# Antibody Fv replacements against a Photorhabdus Tir chaperone family protein

The target was a Tir chaperone family protein from Photorhabdus, possibly a single domain of it. Its site was a stretch of β-strands, mixing hydrophobic and charged side chains, together with the adjoining loops.

Target sequence: MLQEWLKKYQLELPVAGETLCIKNKQAPDVLLERFDENYLLAVKLGDYPGKVLQGVMLQLLQVNNPFSTLYPVRLTADVAGDLLLWLPLSTEATEDECDSAYHKLLDGHQALSPILNPPDDDITKPTEMMFV

Starting Fv: VH: QVQLVQSGSELKKPGASVKVSCKASGYTFTDNPMNWVRQAPGQGLEWMGWISPKTGVPTYAQGFTGRFVFSLDTSVSTAYLQISSLKAEDTAVYYCARQDTNFEKSPFGALGLDVWGQGTTVTVSS VL: DIQMTQSPSTLSASVGDRVTITCRASQSVSSLLAWYQQKPGKAPKLLIYKASSLESGVPSRFSGSGSGTEFTLTISSLQPDDFATYYCQQSRFLTATFGQGTKLEIK

Backbone model:
């Protein structure tokens, strides 16, 4: 269960409004928060890059397609324009399901981070999407 | 030190226009949305909407979609509220307020308005 | 369209009293609620975010609780500086709706 999985990181279940940080030396920080009847697991992908090609924005939306290899991970932006990857965890999730979800989030982060931080910010280079 | 400094009070006649400025300092202006809040004399706080400094796209609360315009000048870290065709009922204090976006406080946002301007009193009288 | 209703509208209390102010939402806002303090002629000040998290620099006598549709702000021992008007605010639905306010007056 989630509580037993969190013990691997020396953490306890969060109370309402509490945000936990799951730290791993070779990975970005992953945040855990309780929301209604679920736990939400999230990783920051990056700031919204103010000027992006229309095709890059479409590709980012396609991450949320249910046939995406990242399913059930979601890619969203908050009111600040910060982009994050997240997924809900059931209170009934097994330790293996929690671990699988955690690693899927990290896989998404590694795959998608380069899209947000291109080598330059010249918007006249529409072909940079082909490196993704 | 994070600060929002608003332009001075305005006395206007009905039908005129006013533009309130809100100059930000002490943080990266594009990191935080700017909110506008109205407070009529003796009344409570009324959220008017917000504007994204990253996109320049405003969102207006219901009831503020007509004569009220939010804008930005990122080169001087300043947000603006313009009210056209002023009415007596527009008499109020107008606040700008910064949206807290600290990711470590919550990855999903929905934090508070952590920094406020001092307010600009707009008085509309015949 | 979410309505936020505070009670009471006005509260009289003495220094040292424990007071509680209630905020009710017309729909669940989960824990996405903030509390503000406003003194006459001054801008509001953020006290609490996410229903129960204390903003930096806010005295520990302030606390918040609740989830869903009902929330409370508690001041455990009133100080002279605490006489002000208090507002709750929800932000779950990409908007921010304030309660009508609670004026806390010296008895």
């Amino acid at each position: 269960m989630l509580q037993e999985w969190l013990k691997k990181y020396q953490l306890e279940l969060p109370v309402a409004g509490e945000t936990l940080c799951i730290k791993n030396k070779q990975a970005p920080d992953v945040l855990l928060e309780r929301f209604d009847e679920n736990y939400l697991l999230a990783v920051k992908l990056g700031d919204y890059p103010g000027k992006v090609l229309q095709g890059v924005m479409l590709q980012l939306l396609q991450v949320n397609n249910p046939f995406s290899t990242l399913y059930p991970v979601r890619l969203t932006a908050d009111v600040a324009g910060d982009l994050l990857l997240w997924l809900p965890l059931s209170t009934e999730a097994t330790e293996d399901e929690c671990d699988s979800a955690y690693h899927k989030l990290l896989d998404g982060h590694q795959a998608l981070s380069p899209i947000l931080n291109p080598p330059d910010d010249d918007i006249t280079k529409p072909t940079e999407m082909m490196f993704v | 030190q994070v600060q929002l400094v608003q332009s001075g009070s305005e006395l206007k006649k009905p039908g005129a226009s006013v533009k309130v400025s809100c100059k930000a300092s002490g943080y990266t202006f594009t990191d935080n949305p700017m909110n506008w809040v109205r407070q009529a004399p003796g009344q409570g706080l009324e959220w008017m909407g917000w504007i994204s400094p990253k996109t320049g796209v405003p969102t207006y609360a219901q009831g503020f979609t007509g004569r009220f315009v939010f804008s930005l000048d990122t080169s001087v870290s300043t947000a603006y509220l313009q009210i056209s065709s002023l009415k007596a009922e527009d008499t109020a204090v107008y606040y700008c307020a910064r949206q807290d976006t600290n990711f470590e406080k919550s990855p999903f946002g929905a934090l508070g308005l952590d920094v406020w301007g001092q307010g600009t009193t707009v008085t509309v009288s015949s | 369209d979410i309505q936020m209703t505070q009670s009471p509208s006005t509260l009289s209390a003495s220094v040292g009293d424990r007071v509680t102010i209630t905020c009710r939402a017309s729909q669940s806002v989960s824990s996405l609620l903030a509390w503000y303090q406003q003194k006459p002629g001054k801008a509001p000040k953020l006290l609490i975010y996410k229903a129960s998290s204390l903003e930096s620099g806010v005295p520990s006598r302030f606390s918040g609780s609740g989830s869903g549709t009902e929330f409370t702000l508690t001041i455990s021992s009133l100080q002279p500086d605490d006489f002000a008007t208090y507002y709750c605010q929800q932000s779950r639905f990409l908007t921010a709706t304030f309660g009508q306010g609670t004026k806390l007056e010296i008895k």

All structures and binding effects described here were predicted by computation, and none was measured. Numbering is sequential along each chain. Binder residues are marked VH or VL, and unmarked residues belong to the target. Each mutant was compared with the parent, the best design up to that point.

Initially, VH Phe103, VH Pro107 and VH Phe108 of CDR-H3 covered a strand surface that included Leu31, Leu40, Ala42, Leu84 and Trp86. Around it, VH Lys54 paired with Asp82, VL Lys50 with Glu33, and VL Arg92 with Asp36.

## VH Lys54→Thr and VL Ser30→Asn

This mutant was expected to bind about as well as the parent, which was retained. In CDR-H2, VH Thr54 gave up the lysine's salt bridge to Asp82 and hydrogen bond to the Ala80 backbone, resting against Tyr48 instead. In CDR-L1, VL Asn30 preserved the serine's contact with Phe35 and hydrogen bond to Asp36. The Asp82 salt bridge thus seemed dispensable in this setting.

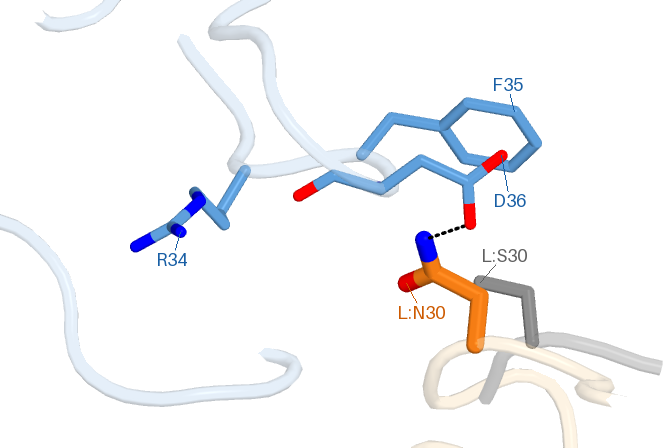
VL Ser30→Asn beside Arg34, Phe35 and Asp36, with the old side chain gray, the new one orange and target residues blue. These views use one predicted model apiece and draw its polar contacts as dashes; some don't hold up in repeat predictions, and the text doesn't count them.

## VH Ser106→Arg

This CDR-H3 replacement left predicted binding essentially unchanged and was not kept. The serine's hydrogen bond to Glu33 gave way to a salt bridge with Asp78, while VH Pro107 shifted from Ala42 toward Glu33. One polar interaction apparently offset the other.

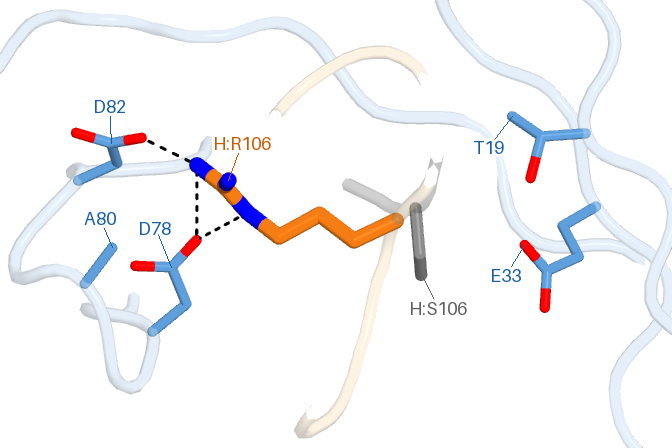
VH Ser106→Arg with Thr19, Glu33, Asp78, Ala80 and Asp82.

## VH Thr101→Met

With methionine at this CDR-H3 position, the Fv was expected to be neither a stronger nor a weaker binder, and the parent stayed. Threonine touched Ala80, whereas the longer side chain also reached Asp78 and Val79. The broader contact with this loop brought no evident benefit.

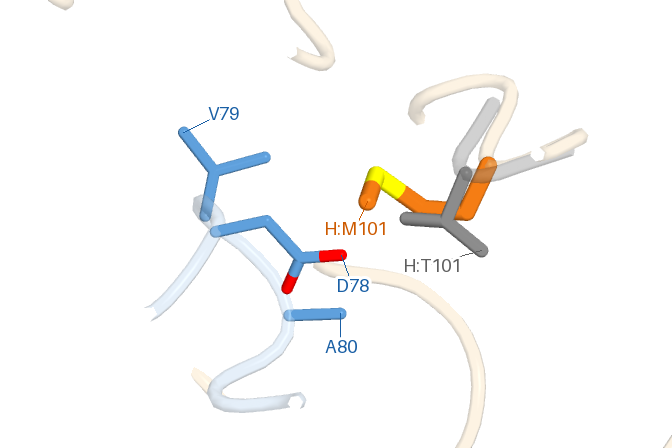
VH Thr101→Met with Asp78, Val79 and Ala80.

## VH Phe103→Ser, VL Leu32→Ile and VL Arg92→Tyr

The triple mutant was expected to be a far weaker binder and was discarded. Its placement on the target was too uncertain to assign contacts. In the parent, VH Phe103 lay against Leu31, Lys44 and Leu84, VL Leu32 grazed Phe35, and VL Arg92 of CDR-L3 met Phe35 and Asp36. Removing both an aromatic ring and a salt bridge plausibly cost too much, although the replacements could not be judged separately.

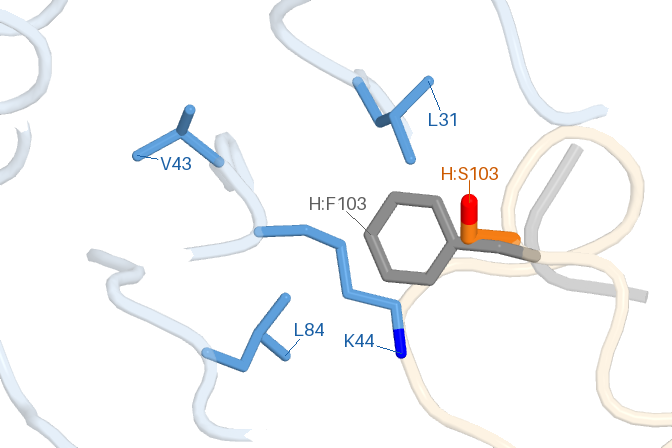
VH Phe103→Ser with Leu31, Val43, Lys44 and Leu84.

## VL Ser53→Met

This CDR-L2 replacement was expected to give a stronger binder, and the mutant became the parent. Serine had only brushed Gly17, but methionine lay along both Gly17 and Glu18. Glycine leaves the backbone exposed, so a long, flexible, nonpolar side chain could probably settle closely against the loop.

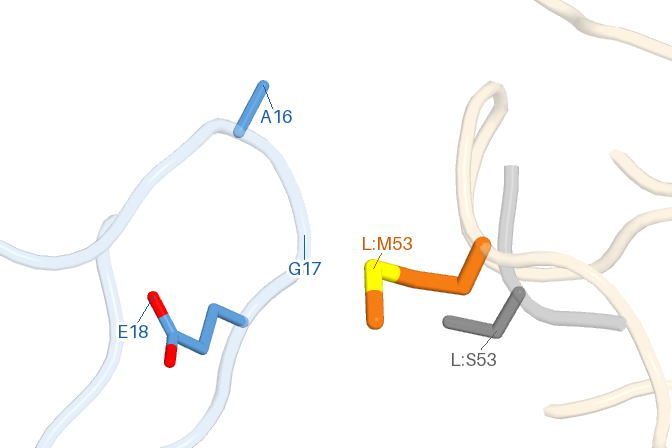
VL Ser53→Met with Ala16, Gly17 and Glu18.

## VH Ser52→Leu, VH Phe103→Lys and VL Met53→Thr

Weaker binding was predicted for this combination, which was set aside. VH Leu52 in CDR-H2 reached Ala80, where serine had made no lasting contact. VH Lys103 left Leu31 and Lys44 for salt bridges with Asp78 and Asp82. VL Thr53 lost the Gly17–Glu18 loop, and VH Phe108 drew away from Glu33 and Ala42. The new charge pairs apparently did not repay the lost packing.

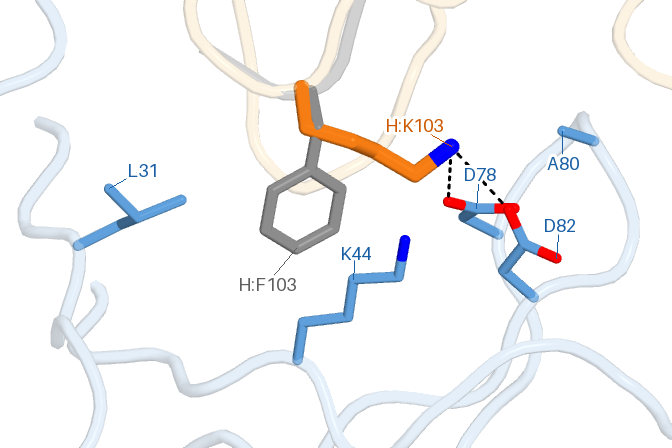
VH Phe103→Lys with Leu31, Lys44, Asp78, Ala80 and Asp82.

## VH Lys54→Arg, VH Ser106→Gly and VH Ala110→Leu

Together these replacements were expected to make a stronger binder, and all were carried forward. VH Arg54 kept the Asp82 salt bridge but not the Ala80 contacts. VH Gly106 gave up the hydrogen bond to Glu33, and VH Leu110, unlike alanine, just reached Val79.

Nearby, VH Pro107 met Glu33, while VH Phe108 moved from Glu33 and Ala42 to Thr76 and formed a backbone hydrogen bond with Val79. Glycine's flexibility may have let CDR-H3 reseat itself, but no single replacement could be credited.

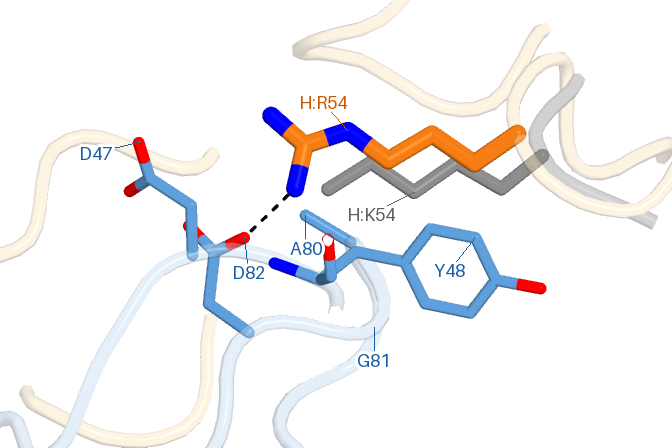
VH Lys54→Arg with Asp47, Tyr48, Ala80, Gly81 and Asp82.

## VH Pro53→Thr and VH Phe103→Glu

This mutant was expected to be a weaker binder and was dropped. Neither residue at VH position 53 in CDR-H2 engaged the target steadily. VH Glu103 exchanged the ring's packing against Leu31, Val43 and Lys44 for a salt bridge with Lys44, but sat near the like-charged Asp82. VH Phe108 also lost Thr76. As with lysine, a charge seemed a poor substitute for the ring.

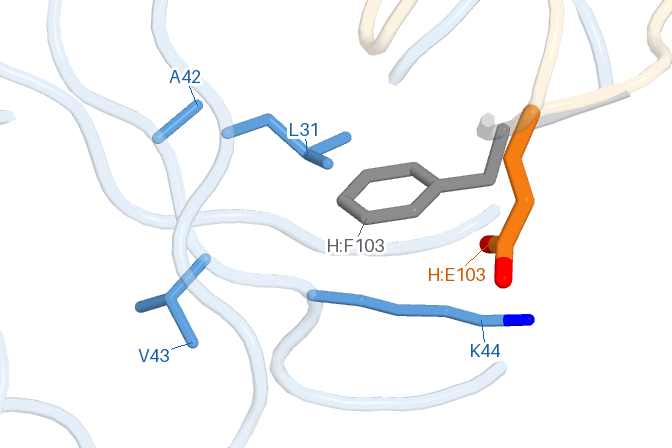
VH Phe103→Glu with Leu31, Ala42, Val43 and Lys44.

## VL Arg92→Tyr

On its own, this replacement was expected to weaken binding, so arginine was kept. Neutral tyrosine could not maintain the Asp36 salt bridge and found no stable partner. VL Ser30 gained contact with Phe35, but VH Pro33 lost Val79 and VH Pro107 lost Glu33. The charge pair may have helped position the whole Fv.

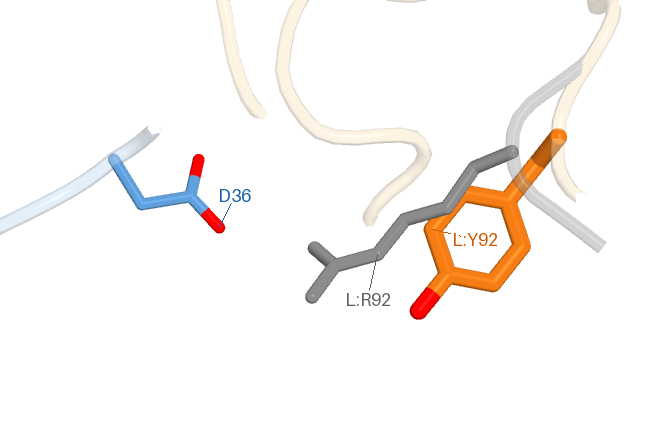
VL Arg92→Tyr with Asp36.

## VH Thr101→Ile and VL Ser31→Asp

A weaker binder was expected from this pair, and the parent stood. VH Ile101 touched Ala80 as threonine had. VL Asp31 in CDR-L1 skimmed Gly17 but lost the serine's light contact with Ala16. VH Phe108 regained Ala42 while losing Thr76 and its backbone bond to Val79, and VH Phe103 gained Leu84. The CDR-H3 shift may have mattered, but the contacts did not reveal which replacement caused it.

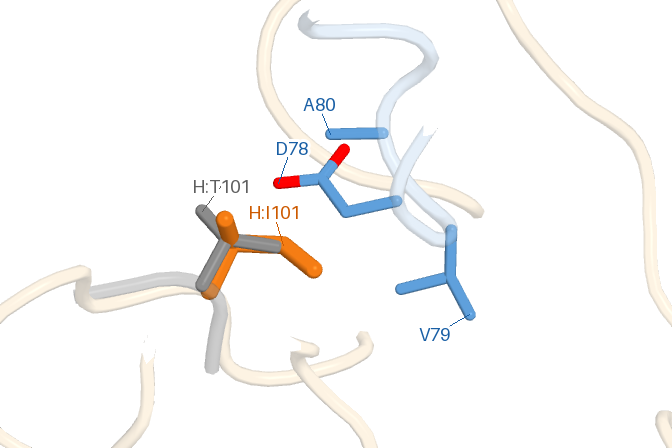
VH Thr101→Ile with Asp78, Val79 and Ala80.

## VH Phe103→Trp and VL Ser31→Ala

This mutant was expected to be a stronger binder and became the parent. VH Trp103 retained Leu31, Val43 and Lys44 and extended over Ala42 and Leu84. VL Ala31 fitted against Ala16, which serine had only grazed. The larger indole probably covered the hydrophobic strand surface better, though the small nonpolar contact may also have contributed.

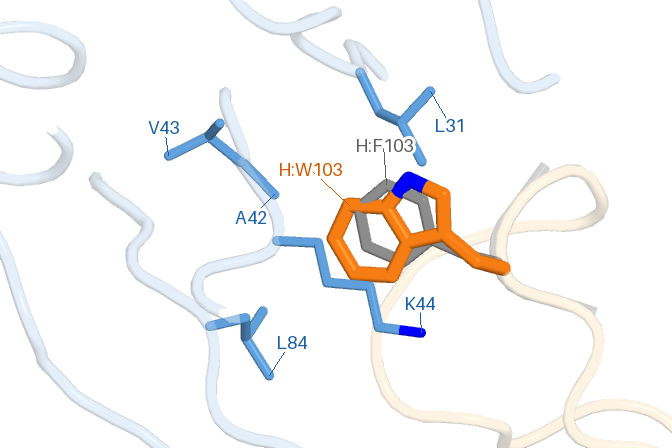
VH Phe103→Trp with Leu31, Ala42, Val43, Lys44 and Leu84.

## VH Arg54→Lys

Restoring lysine made little difference to expected binding, and arginine remained. In this background both residues bonded to the Ala80 backbone and paired with Asp82, with lysine also leaning against Tyr48 and Ala80. This suggested that the earlier gain owed more to VH Gly106, VH Leu110 or both than to arginine.

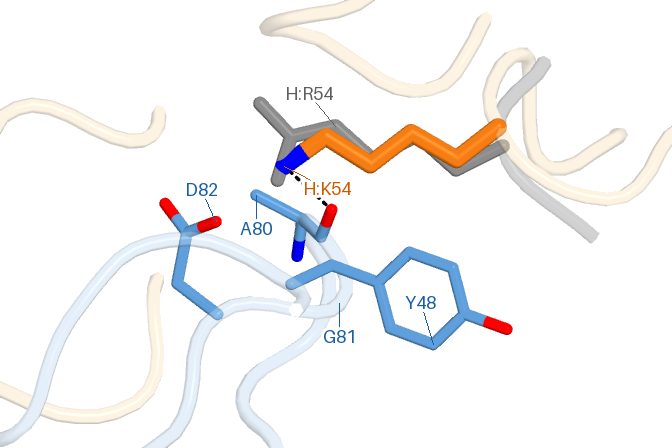
VH Arg54→Lys with Tyr48, Ala80, Gly81 and Asp82.

## VH Phe108→Leu and VL Ser30→Tyr

The double mutant was expected to be a weaker binder and was not adopted. VH Leu108 kept the backbone bond to Val79 but lost the ring's contacts with Leu40, Thr76, Leu84 and Trp86. VL Tyr30 lay against Phe35 and Asp36, where serine had scarcely reached Asp36. Leucine was probably too small for the hydrophobic patch, and the added peripheral contact did not compensate.

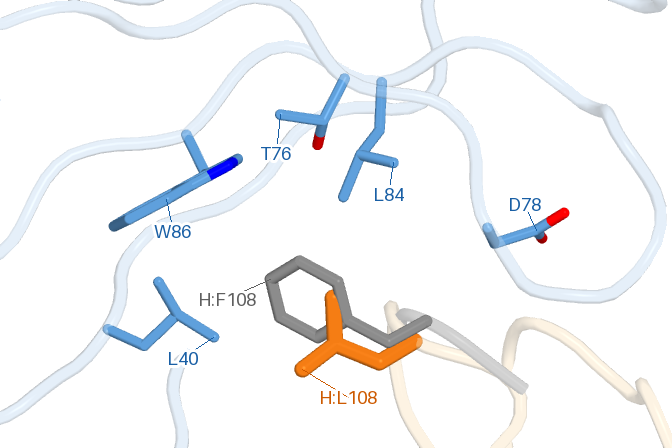
VH Phe108→Leu with Leu40, Thr76, Asp78, Leu84 and Trp86.

## VH Asp31→Ile, VH Pro107→Trp and VH Phe108→Tyr

Far weaker binding was predicted for this mutant, which was rejected. VH position 31 in CDR-H1 remained marginal to Ala80. VH Trp107 kept the proline's contacts, hydrogen-bonded to Glu33 and spread over Leu40, Leu84 and Trp86. VH Tyr108 ended up against Asp78, without the Val79 backbone bond. Tryptophan seemed to have taken over the neighboring ring's place, and losing proline may also have loosened the loop.

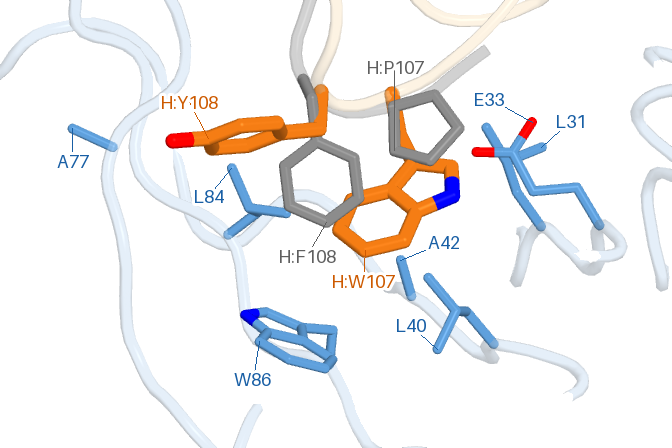
VH Pro107→Trp and VH Phe108→Tyr with Leu31, Glu33, Leu40, Ala42, Ala77, Leu84 and Trp86.

## VH Asp31→Ile, VH Arg54→Leu and VH Phe108→Tyr

This combination was also expected to be a much weaker binder, leaving the parent in place. VH Ile31 again only brushed Ala80, and VH Leu54 lost the bonds to Ala80 and Asp82. VH Tyr108 contacted Glu33, Leu40 and Leu84 but lost Thr76, Trp86 and the Val79 bond, while VH Leu110 also left Val79. The hydroxyl may have fitted poorly in this nonpolar patch, although VH Tyr108 was never tested apart from VH Ile31.

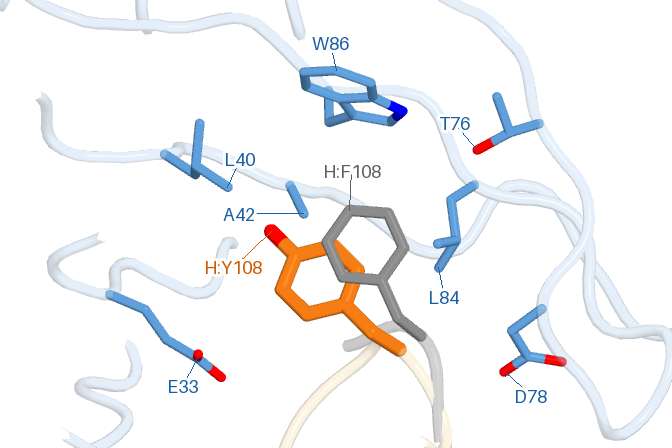
VH Phe108→Tyr with Glu33, Leu40, Ala42, Thr76, Asp78, Leu84 and Trp86.

## VH Leu110→Trp and VL Met53→Ser

These replacements were expected to yield a weaker binder and were not kept. VH Trp110 contacted Val79, as leucine did in this parent. VL Ser53 lost Glu18 and retained only a glancing contact with Gly17. Since methionine alone had improved the prediction, its removal was the likelier cause.

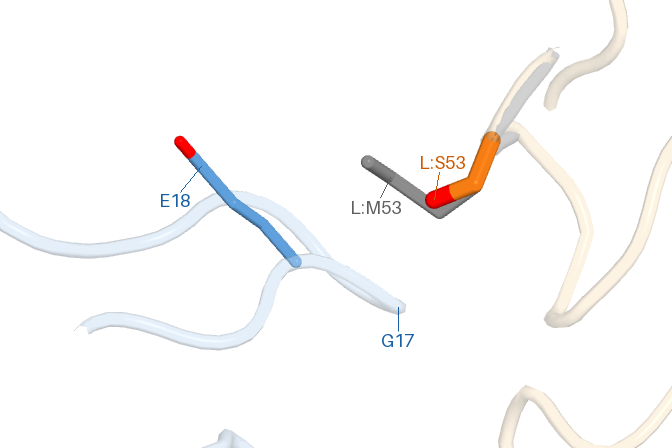
VL Met53→Ser with Gly17 and Glu18.

## The final design and what the target favored

The best design carried VH Lys54→Arg, VH Phe103→Trp, VH Ser106→Gly, VH Ala110→Leu, VL Ser31→Ala and VL Ser53→Met. It was expected to be a far stronger binder than the starting Fv, and its interface was modelled with confidence.

Final Fv: VH: QVQLVQSGSELKKPGASVKVSCKASGYTFTDNPMNWVRQAPGQGLEWMGWISPRTGVPTYAQGFTGRFVFSLDTSVSTAYLQISSLKAEDTAVYYCARQDTNWEKGPFGLLGLDVWGQGTTVTVSS VL: DIQMTQSPSTLSASVGDRVTITCRASQSVSALLAWYQQKPGKAPKLLIYKASMLESGVPSRFSGSGSGTEFTLTISSLQPDDFATYYCQQSRFLTATFGQGTKLEIK

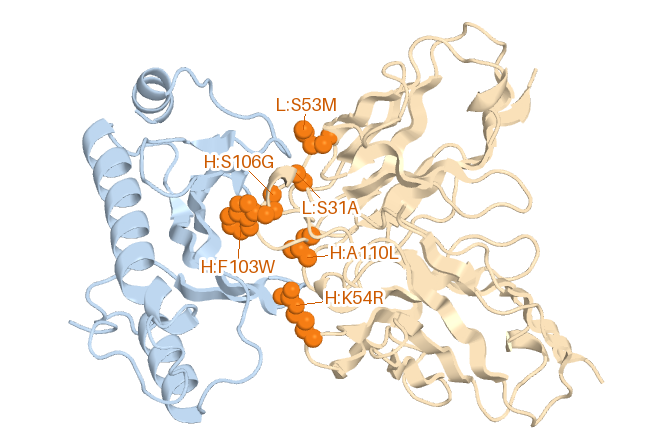
The final complex, with the target pale blue, the binder pale orange and side chains that differ from the start as orange spheres.

The predictions favored an aromatic CDR-H3 core on the strands: tryptophan at VH 103 over Leu31, Ala42–Lys44 and Leu84, and phenylalanine at VH 108 over Leu40, Thr76, Leu84 and Trp86, with its backbone bonded to Val79. The preferred loop also had glycine at VH 106, proline at VH 107 and leucine at VH 110.

At the edge, they favored methionine at VL 53 against Gly17 and Glu18, and the best design had alanine at VL 31 against Ala16. Arginine was preferred to tyrosine at VL 92, although its Asp36 salt bridge was not among the final model's contacts. VL Lys50 paired with Glu33 but was never varied, and either lysine or arginine served at VH 54.

The predictions disfavored mutants with small polar or charged residues at VH 103, tryptophan at VH 107, leucine or tyrosine at VH 108, or short polar residues at VL 53, though these were tested in combinations. New salt bridges never improved predicted binding, whereas each gain came with added nonpolar contact.